# Reshaping a minibinder against a bacterial acylphosphatase

Our target is an acylphosphatase from Alphaproteobacteria, a small enzyme that hydrolyses acyl phosphates. The site we are looking at spans two helices, the loops beside them and part of a strand. Facing it is a helical minibinder of 92 residues.

Here is the target: MSGENPLTAVHAIFQGRVQGVGFRAFVLGLGRKSGLSGWVRNMPDGTVEALFAGDDAVVSLMLESCRRAPFPIRVDNMETFPAQMPLAEGFHVVA

And here is the starting design: MELKEIIKEFEEYDKNRPERREAAEKFLDENKDNPKAMKIFDVLMELFYLGGLDDKPEEFLKKFNEAIKEYKGELSPEVIAQLKALAKLLAD

Here is the predicted structure of the unmutated complex.
């Protein structure tokens, strides 16, 4: 049993043109393809909130990928915070 | 496929087909105050991001046409035509 990379969990908040333009589906698609656990949801204040958990290097790439989200998505700001690993596996859109 | 490859693919898509960006921007400018139109736009972009680059054009357009049926009658013919034109550009 060999762990080659450390695991991490990061809580992210995205600001910009991030709701109503497919951003949650973009994040979901990347999350599923990357093997990360976590979730993404719209917030009432117009931001999108997400949790990314897994291989530290993959989480870092996910965050960079979200910052480079394609038009018509526009990420103006991304704040990140340490988080605890989620109990559930897989990546989901939540309410 | 690695995340870097996926992001590069979307970036190259944006660069190589500026008419897709122009059509999407025109739709947003003309329909931002139409909640029903914006709802379908969100659905179209969801379909695109979840599989549009990997799907064959016919498969993507089939998924979009099935999705838009649920909103048929809630949108003007002009908005439907804009969405269908945008879907064709995204499928290509």
């Amino acid at each position: 049993m060999s762990g080659e990379n450390p695991l991490t969990a990061v809580h992210a908040i995205f600001q910009g043109r991030v709701q109503g333009v497919g951003f949650r589906a973009f994040v979901l698609g990347l999350g599923r393809k990357s093997g990360l656990s976590g979730w993404v949801r719209n917030m009432p204040d117009g931001t999108v909130e997400a949790l990314f958990a897994g291989d530290d290097a993959v989480v870092s790439l996910m965050l960079e990928s979200c910052r480079r989200a394609p038009f018509p998505i526009r990420v103006d700001n991304m704040e990140t915070f340490p988080a605890q690993m989620p109990l559930a596996e897989g990546f989901h859109v939540v309410a | 496929m690695e995340l870097k490859e996926i992001i590069k693919e979307f970036e190259e898509y944006d660069k190589n087909r500026p008419e897709r960006r122009e059509a999407a921007e025109k739709f947003l400018d003309e329909n931002k105050d139409n909640p029903k139109a914006m709802k379908i736009f969100d659905v179209l972009m969801e379909l695109f991001y979840l599989g549009g680059l990997d799907d064959k054009p016919e498969e993507f357009l089939k998924k979009f046409n099935e999705a838009i049926k649920e909103y048929k009658g809630e949108l003007s013919p002009e908005v439907i035509a804009q969405l269908k034109a945008l879907a064709k550009l995204l499928a290509d």

On the target, one helix supplies Ala25, Phe26, Leu30 and Lys33, and the other Leu61, Ser65 and Arg68. Gly20 to Gly22 form one loop, Pro70 to Ile73 lie in another, and Arg17 sits on the strand.

Every structure and outcome we discuss is computed, and none comes from an experiment. Each trial makes a substitution in the binder and compares it with the working design, the best one up to that point.

## Trial 1: M38D

We begin in the binder's third helix, where Met38 only grazes the target's Gly20. The predicted loss with aspartate is large, and the binder can no longer be placed on the target with confidence. So faint a contact hardly explains this, though methionine may be supporting the binder's own fold.

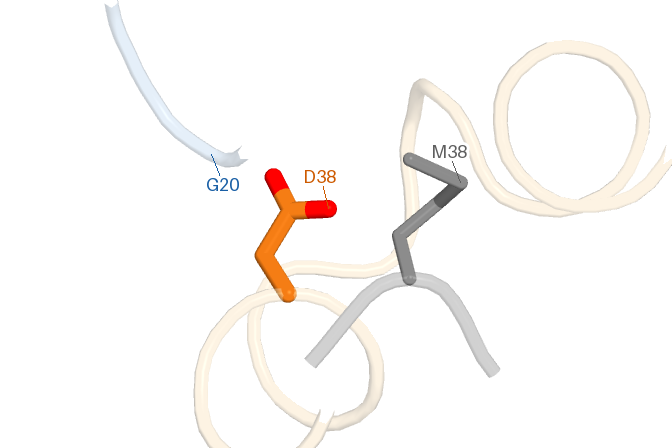
M38D beside the target's Gly20, with the old side chain gray, the new one orange and the target's residues blue. Here and below, any dashes link polar atoms that lie close in one sampled model; the text follows the consensus of the predictions, so the two can differ.

## Trial 2: I7Y

Ile7, in the binder's first helix, rests against the target's Phe26, Ser65 and Arg68. With tyrosine, the design ranks worse. The new side chain keeps Ser65 and hydrogen-bonds to the backbone of Arg68, but leaves Phe26, while the binder's Tyr49 loses its hydrogen bond to the target's Pro70. The ring may be too bulky to sit without disturbing the packing around it.

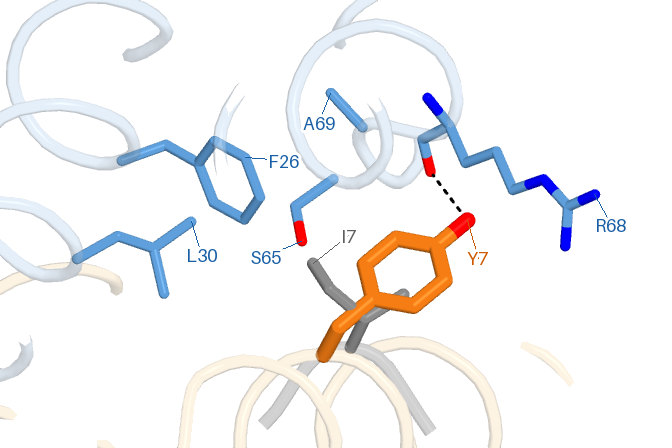
I7Y among the target's Phe26, Leu30, Ser65 and Arg68.

## Trial 3: I6Q

Next door, the binder's Ile6 touches the target's Leu30 and Lys33. Glutamine leaves the ranking essentially unchanged, so we keep isoleucine. It holds both contacts and adds a hydrogen bond to Lys33, while the binder's Ile7 shifts toward the target's Leu30 and Leu61. This position seems to accept a polar tip, provided the side chain still covers the same surface.

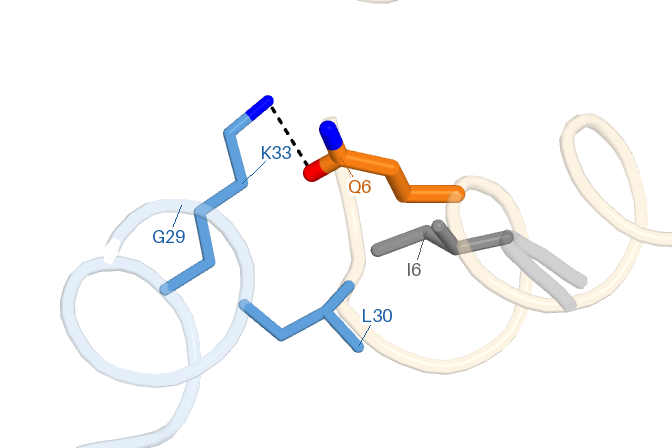
I6Q with the target's Gly29, Leu30 and Lys33.

## Trial 4: E11R

Glu11, farther along the binder's first helix, forms a salt bridge with the target's Arg68. When we reverse its charge, the design is predicted to bind more weakly. Two positive groups now sit close together, and the binder's Ile7 also loses touch with Arg68. Trading attraction for repulsion is the likely cost.

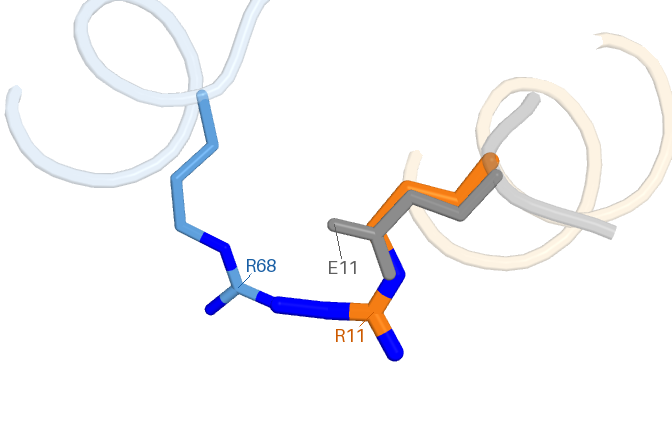
E11R next to the target's Arg68.

## Trial 5: L50S

Back in the third helix, the binder's Leu50 lies against the target's Ala25. Serine brings a predicted loss, and it scarcely reaches that alanine. A short, polar side chain probably leaves exposed a nonpolar patch that leucine covers.

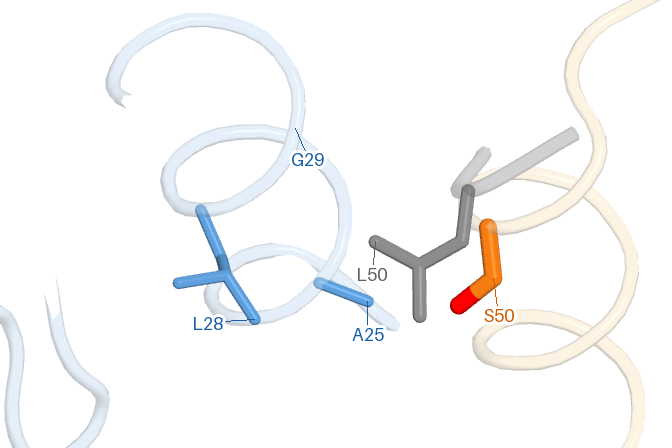
L50S facing the target's Ala25, Leu28 and Gly29.

## Trial 6: R21Y

Arg21, in the binder's second helix, leans on the target's Phe71. With tyrosine the design ranks far worse, and no reliable arrangement of the complex emerges. That leaves us no new contacts to inspect. Arginine's flexible chain may fit beside Phe71 where a rigid ring cannot, or its charge may matter within the binder.

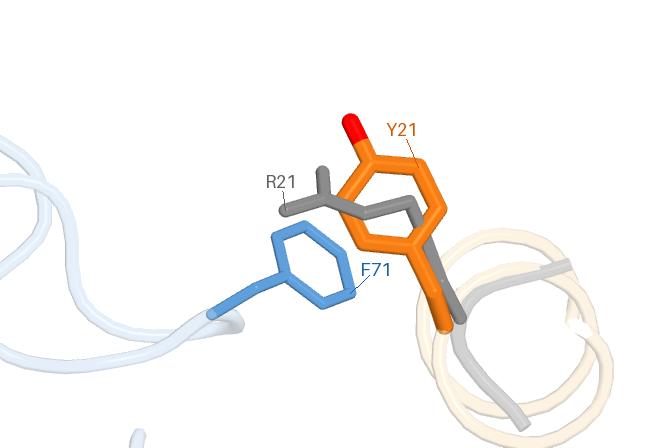
R21Y by the target's Phe71.

## Trial 7: M45F

The binder's Met45 extends from the third helix to the target's Val21 and Pro72. Put phenylalanine there, and the modelled interface improves, so M45F enters the working design.

The ring keeps Pro72 and exchanges Val21 for Phe71. The binder's Asp14 and Arg20 also reach the target's Phe71, while its Glu25 lets go. Aromatic rings often stack well against proline and against each other, which plausibly suits this loop.

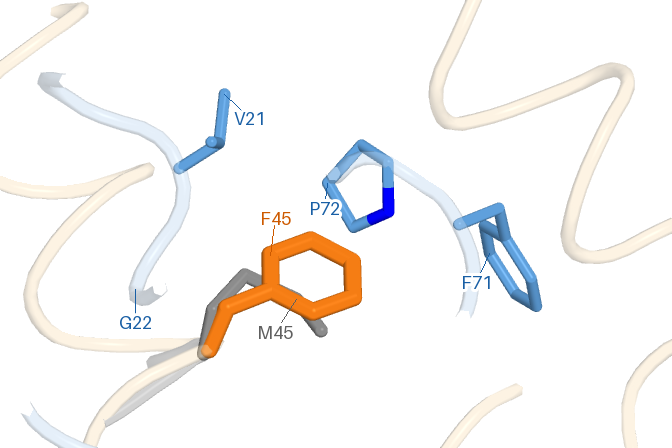
M45F with the target's Val21, Gly22, Phe71 and Pro72.

## Trial 8: M1E

Met1, at the very start of the binder, makes no lasting contact with the target. Changing it to glutamate produces a large predicted loss. The glutamate makes no lasting contact either, so the contacts offer no explanation.

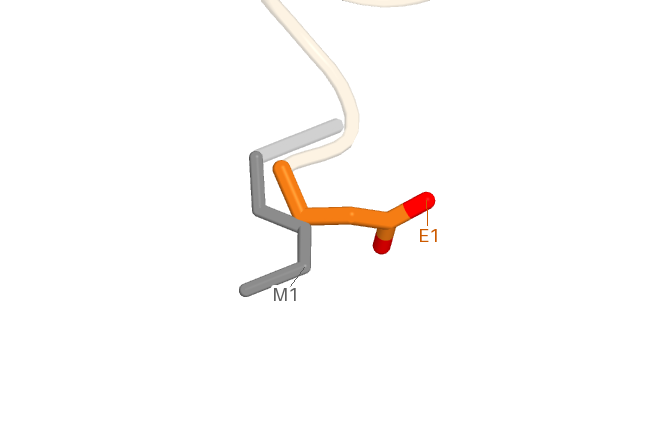
M1E, with no target residue near enough to be drawn.

## Trial 9: L50S

Serine is now tried at position 50 with Phe45 in place, again replacing a leucine that touches the target's Ala25. The design ranks worse. As before, serine only brushes Ala25, which suggests that the better packing at position 45 does not remove the need for coverage here.

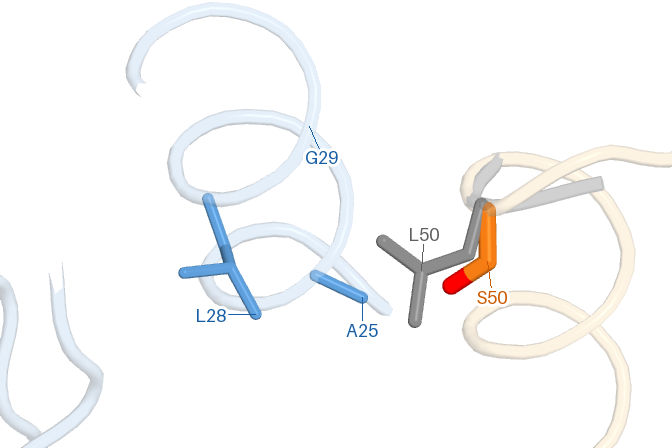
L50S in the design carrying Phe45, near the target's Ala25, Leu28 and Gly29.

## Trial 10: L50I

What about isoleucine in place of the binder's Leu50, opposite the target's Ala25? This design is predicted to bind more weakly. The contact with Ala25 survives, so greasiness alone is apparently not enough. Isoleucine branches closer to the backbone, which may fit the space, or the helix, less well.

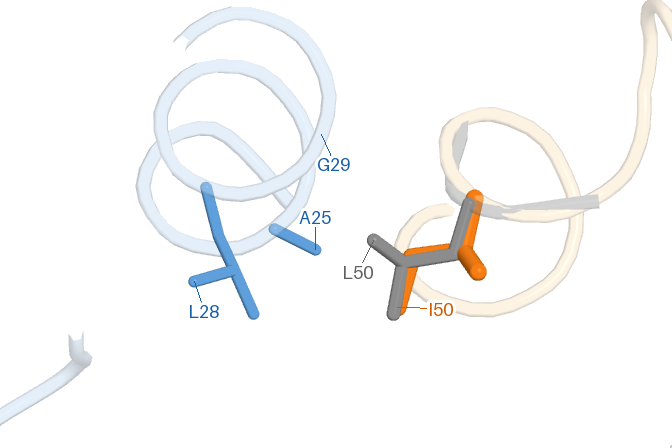
L50I opposite the target's Ala25, Leu28 and Gly29.

## Trial 11: Y13L

Tyr13, in the binder's first helix, has no consistent partner on the target. Leucine gives a predicted gain, and we carry Y13L forward alongside M45F.

Leu13 reaches the target's Pro70 and Phe71. Elsewhere, the binder's Ile7 moves from the target's Phe26 and Arg68 to Leu30 and Leu61, and the binder's Asp42 gives up a salt bridge with the target's Arg24. A similar Ile7 shift in trial 3 brought no gain, so the new nonpolar contact with the loop is the likelier reason.

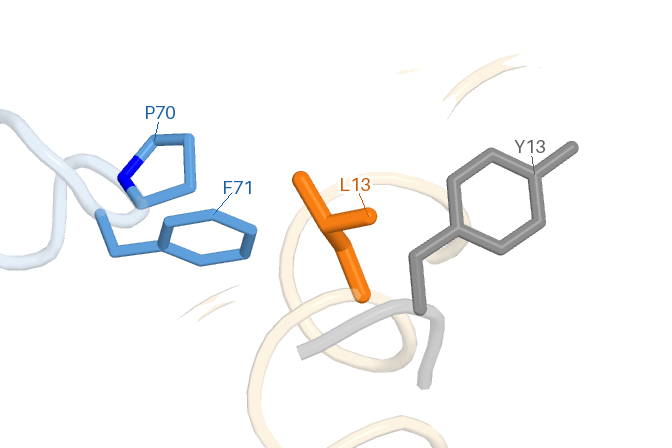
Y13L beside the target's Pro70 and Phe71.

## Trial 12: E25D

In the working design, Glu25 of the binder's second helix forms a salt bridge with the target's Arg17. Shortening it to aspartate makes the design rank worse. The salt bridge remains, so the contacts do not account for the difference. Aspartate may reach less comfortably, and it is generally less favorable in a helix.

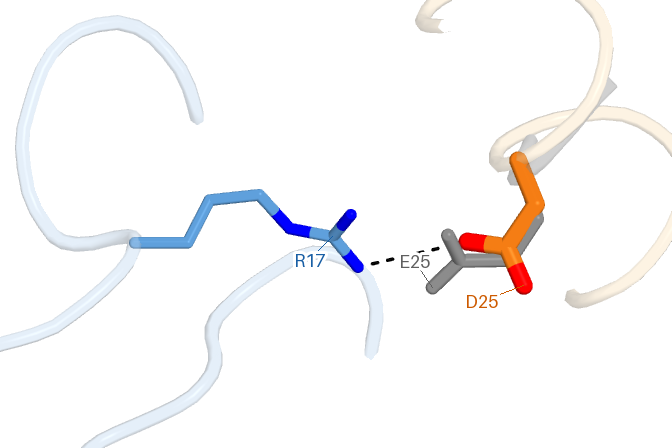
E25D and the target's Arg17.

## Trial 13: L50F

The binder's Leu50 now touches both Ala25 and Leu28 of the target. With phenylalanine, the modelled interface deteriorates sharply. The ring keeps Ala25 but leaves Leu28 for Phe26, Gly29 and Lys33, and the binder's Ile7 loses the target's Leu30.

Reaching more residues need not mean fitting better. Taken with serine and isoleucine, this suggests a space that suits leucine in both size and shape.

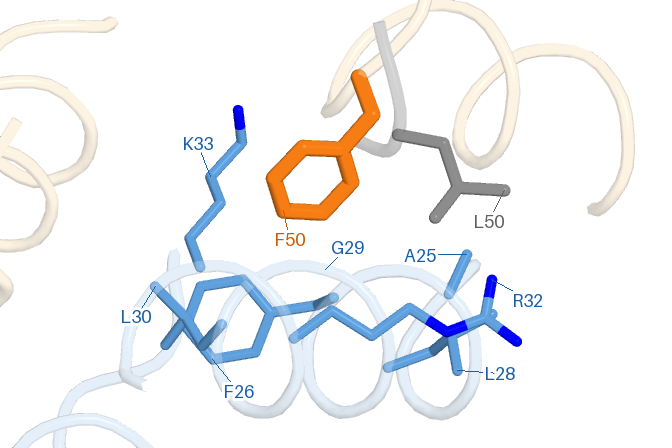
L50F along the target helix bearing Ala25, Phe26, Leu28, Gly29 and Lys33.

## Trial 14: F45N

The binder's Phe45 sits against the target's Phe71 and Pro72. Asparagine in its place is predicted to bind more weakly. It touches Val21 and Pro72, as methionine did, but misses Phe71, and the binder's Leu13 loses the target's Pro70. All three side chains tried here fit the idea that this position benefits from a broad nonpolar face reaching Phe71.

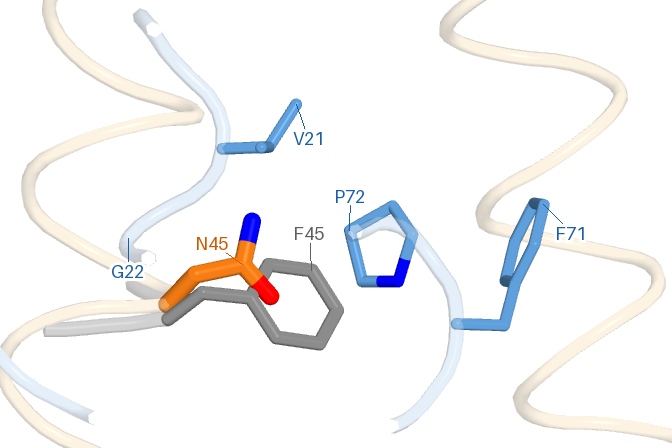
F45N amid the target's Val21, Gly22, Phe71 and Pro72.

## Trial 15: Y49F

Tyr49, in the binder's third helix, nestles among the target's Gly22, Ala25, Phe26, Pro70 and Ile73, and hydrogen-bonds to the backbone of Phe71. Without its hydroxyl, the design is predicted to bind more tightly. Y49F joins M45F and Y13L in the working design.

The hydrogen bond is gone, but the ring keeps its other contacts and adds Pro72. In this largely nonpolar pocket, the bond may not have repaid the cost of removing water from the hydroxyl.

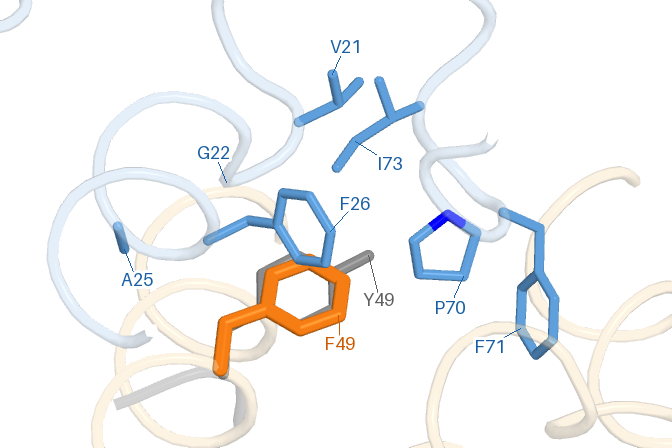
Y49F surrounded by the target's Gly22, Ala25, Phe26, Pro70, Phe71 and Ile73.

## Trial 16: K69E

Lys69, in the binder's fourth helix, has no persistent contact with the target. Switching to glutamate makes no appreciable difference to the ranking, and lysine stays. Glutamate does not engage the target either, so the charge here seems to matter little.

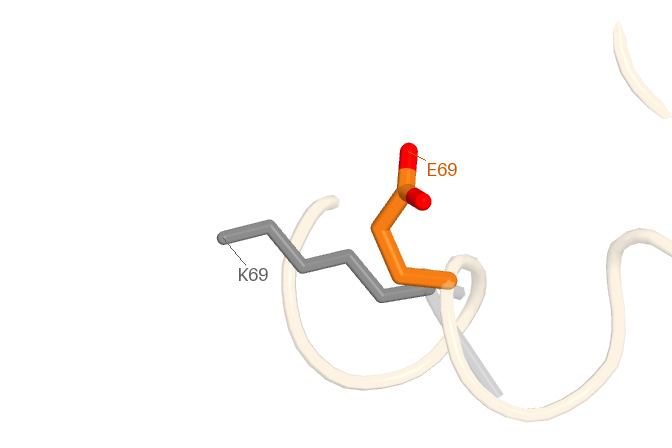
K69E, too far from the target for any of its residues to appear.

## Trial 17: D14F

Asp14, in the binder's first helix, touches the target's Phe71. Phenylalanine brings a large predicted loss. It still meets Phe71, but the binder's Leu13 loses the target's Pro70, and Ile7 slips from the target's Leu30 and Leu61 back to Phe26 and Arg68. Another ring may crowd a spot that is already well surrounded, displacing the first helix.

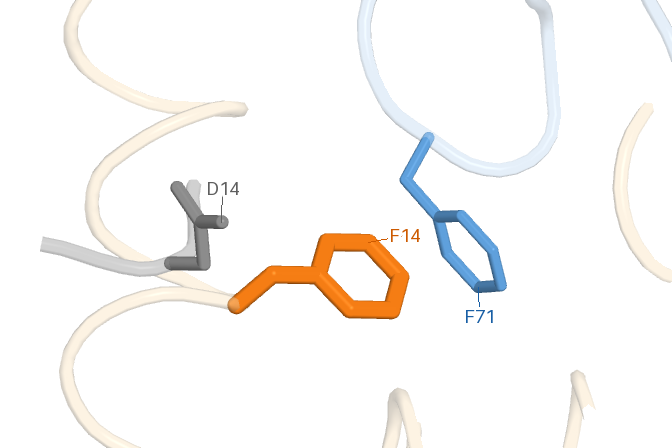
D14F next to the target's Phe71.

## Trial 18: I7A

The binder's Ile7 now lies against the target's Leu30, Leu61 and Ser65. Trim it to alanine, and the design ranks far worse. Only a faint contact with Ser65 remains, and the binder's Leu13 loses the target's Pro70 and Phe71. With tyrosine also unfavorable, a medium-sized aliphatic side chain seems to be what seats this helix.

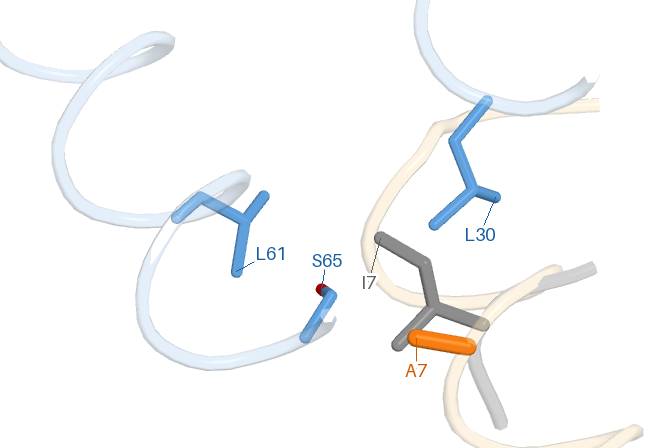
I7A facing the target's Leu30, Leu61 and Ser65.

## Trial 19: F41M

Phe41, in the binder's third helix, rests on the target's Pro72. With methionine, the design is predicted to bind much more weakly. The new side chain leaves Pro72 and just skims Gly20, while the binder's Leu13, Arg20 and Phe45 all lose the target's Phe71. The rigid ring probably helps position the binder against this whole loop.

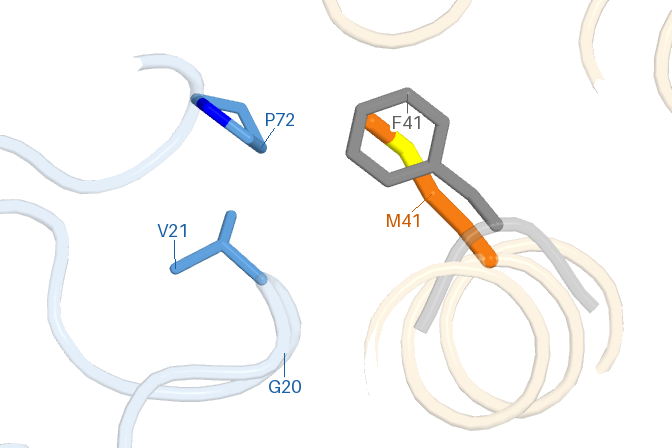
F41M near the target's Gly20, Val21 and Pro72.

## The final design and what this target asks for

The best design carries Y13L+M45F+Y49F. It ranks far better than the starting design, and its interface is predicted with confidence.

Here is its sequence: MELKEIIKEFEELDKNRPERREAAEKFLDENKDNPKAMKIFDVLFELFFLGGLDDKPEEFLKKFNEAIKEYKGELSPEVIAQLKALAKLLAD

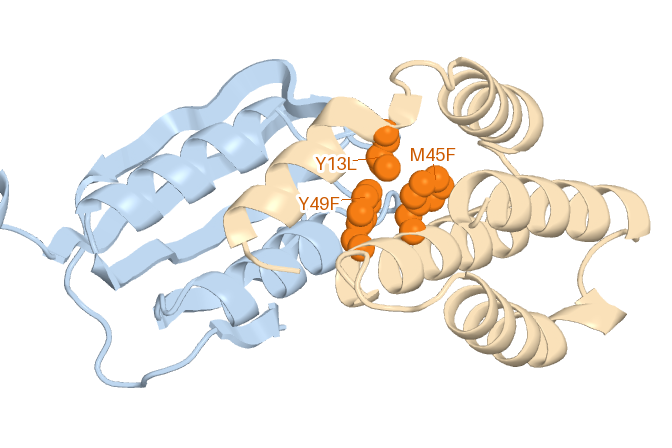
The whole final complex, with the target pale blue, the binder pale orange and the side chains that differ from the start as orange spheres.

The predictions favor close nonpolar packing around the target's loop from Pro70 to Ile73, which all three retained substitutions touch. On the binder, that means phenylalanines at 41 and 45 against the loop, phenylalanine without a hydroxyl at 49, and leucine at 13.

Against the target's helices, the predictions favor moderate aliphatic side chains: isoleucine at binder position 7 and leucine at 50, where both smaller and larger replacements rank worse. They also favor glutamates at 11 and 25, facing the target's Arg68 and Arg17. Position 6 tolerates glutamine, and position 69 either charge.

The changes to avoid, as modelled, are a positive charge at 11, a shorter acid at 25, and acids replacing the methionines at 1 and 38, although the contacts do not explain those last losses. Above all, rings need the right place: near the target's Phe71, the predictions favor one at binder position 45 and strongly disfavor those tried at 14 and 21.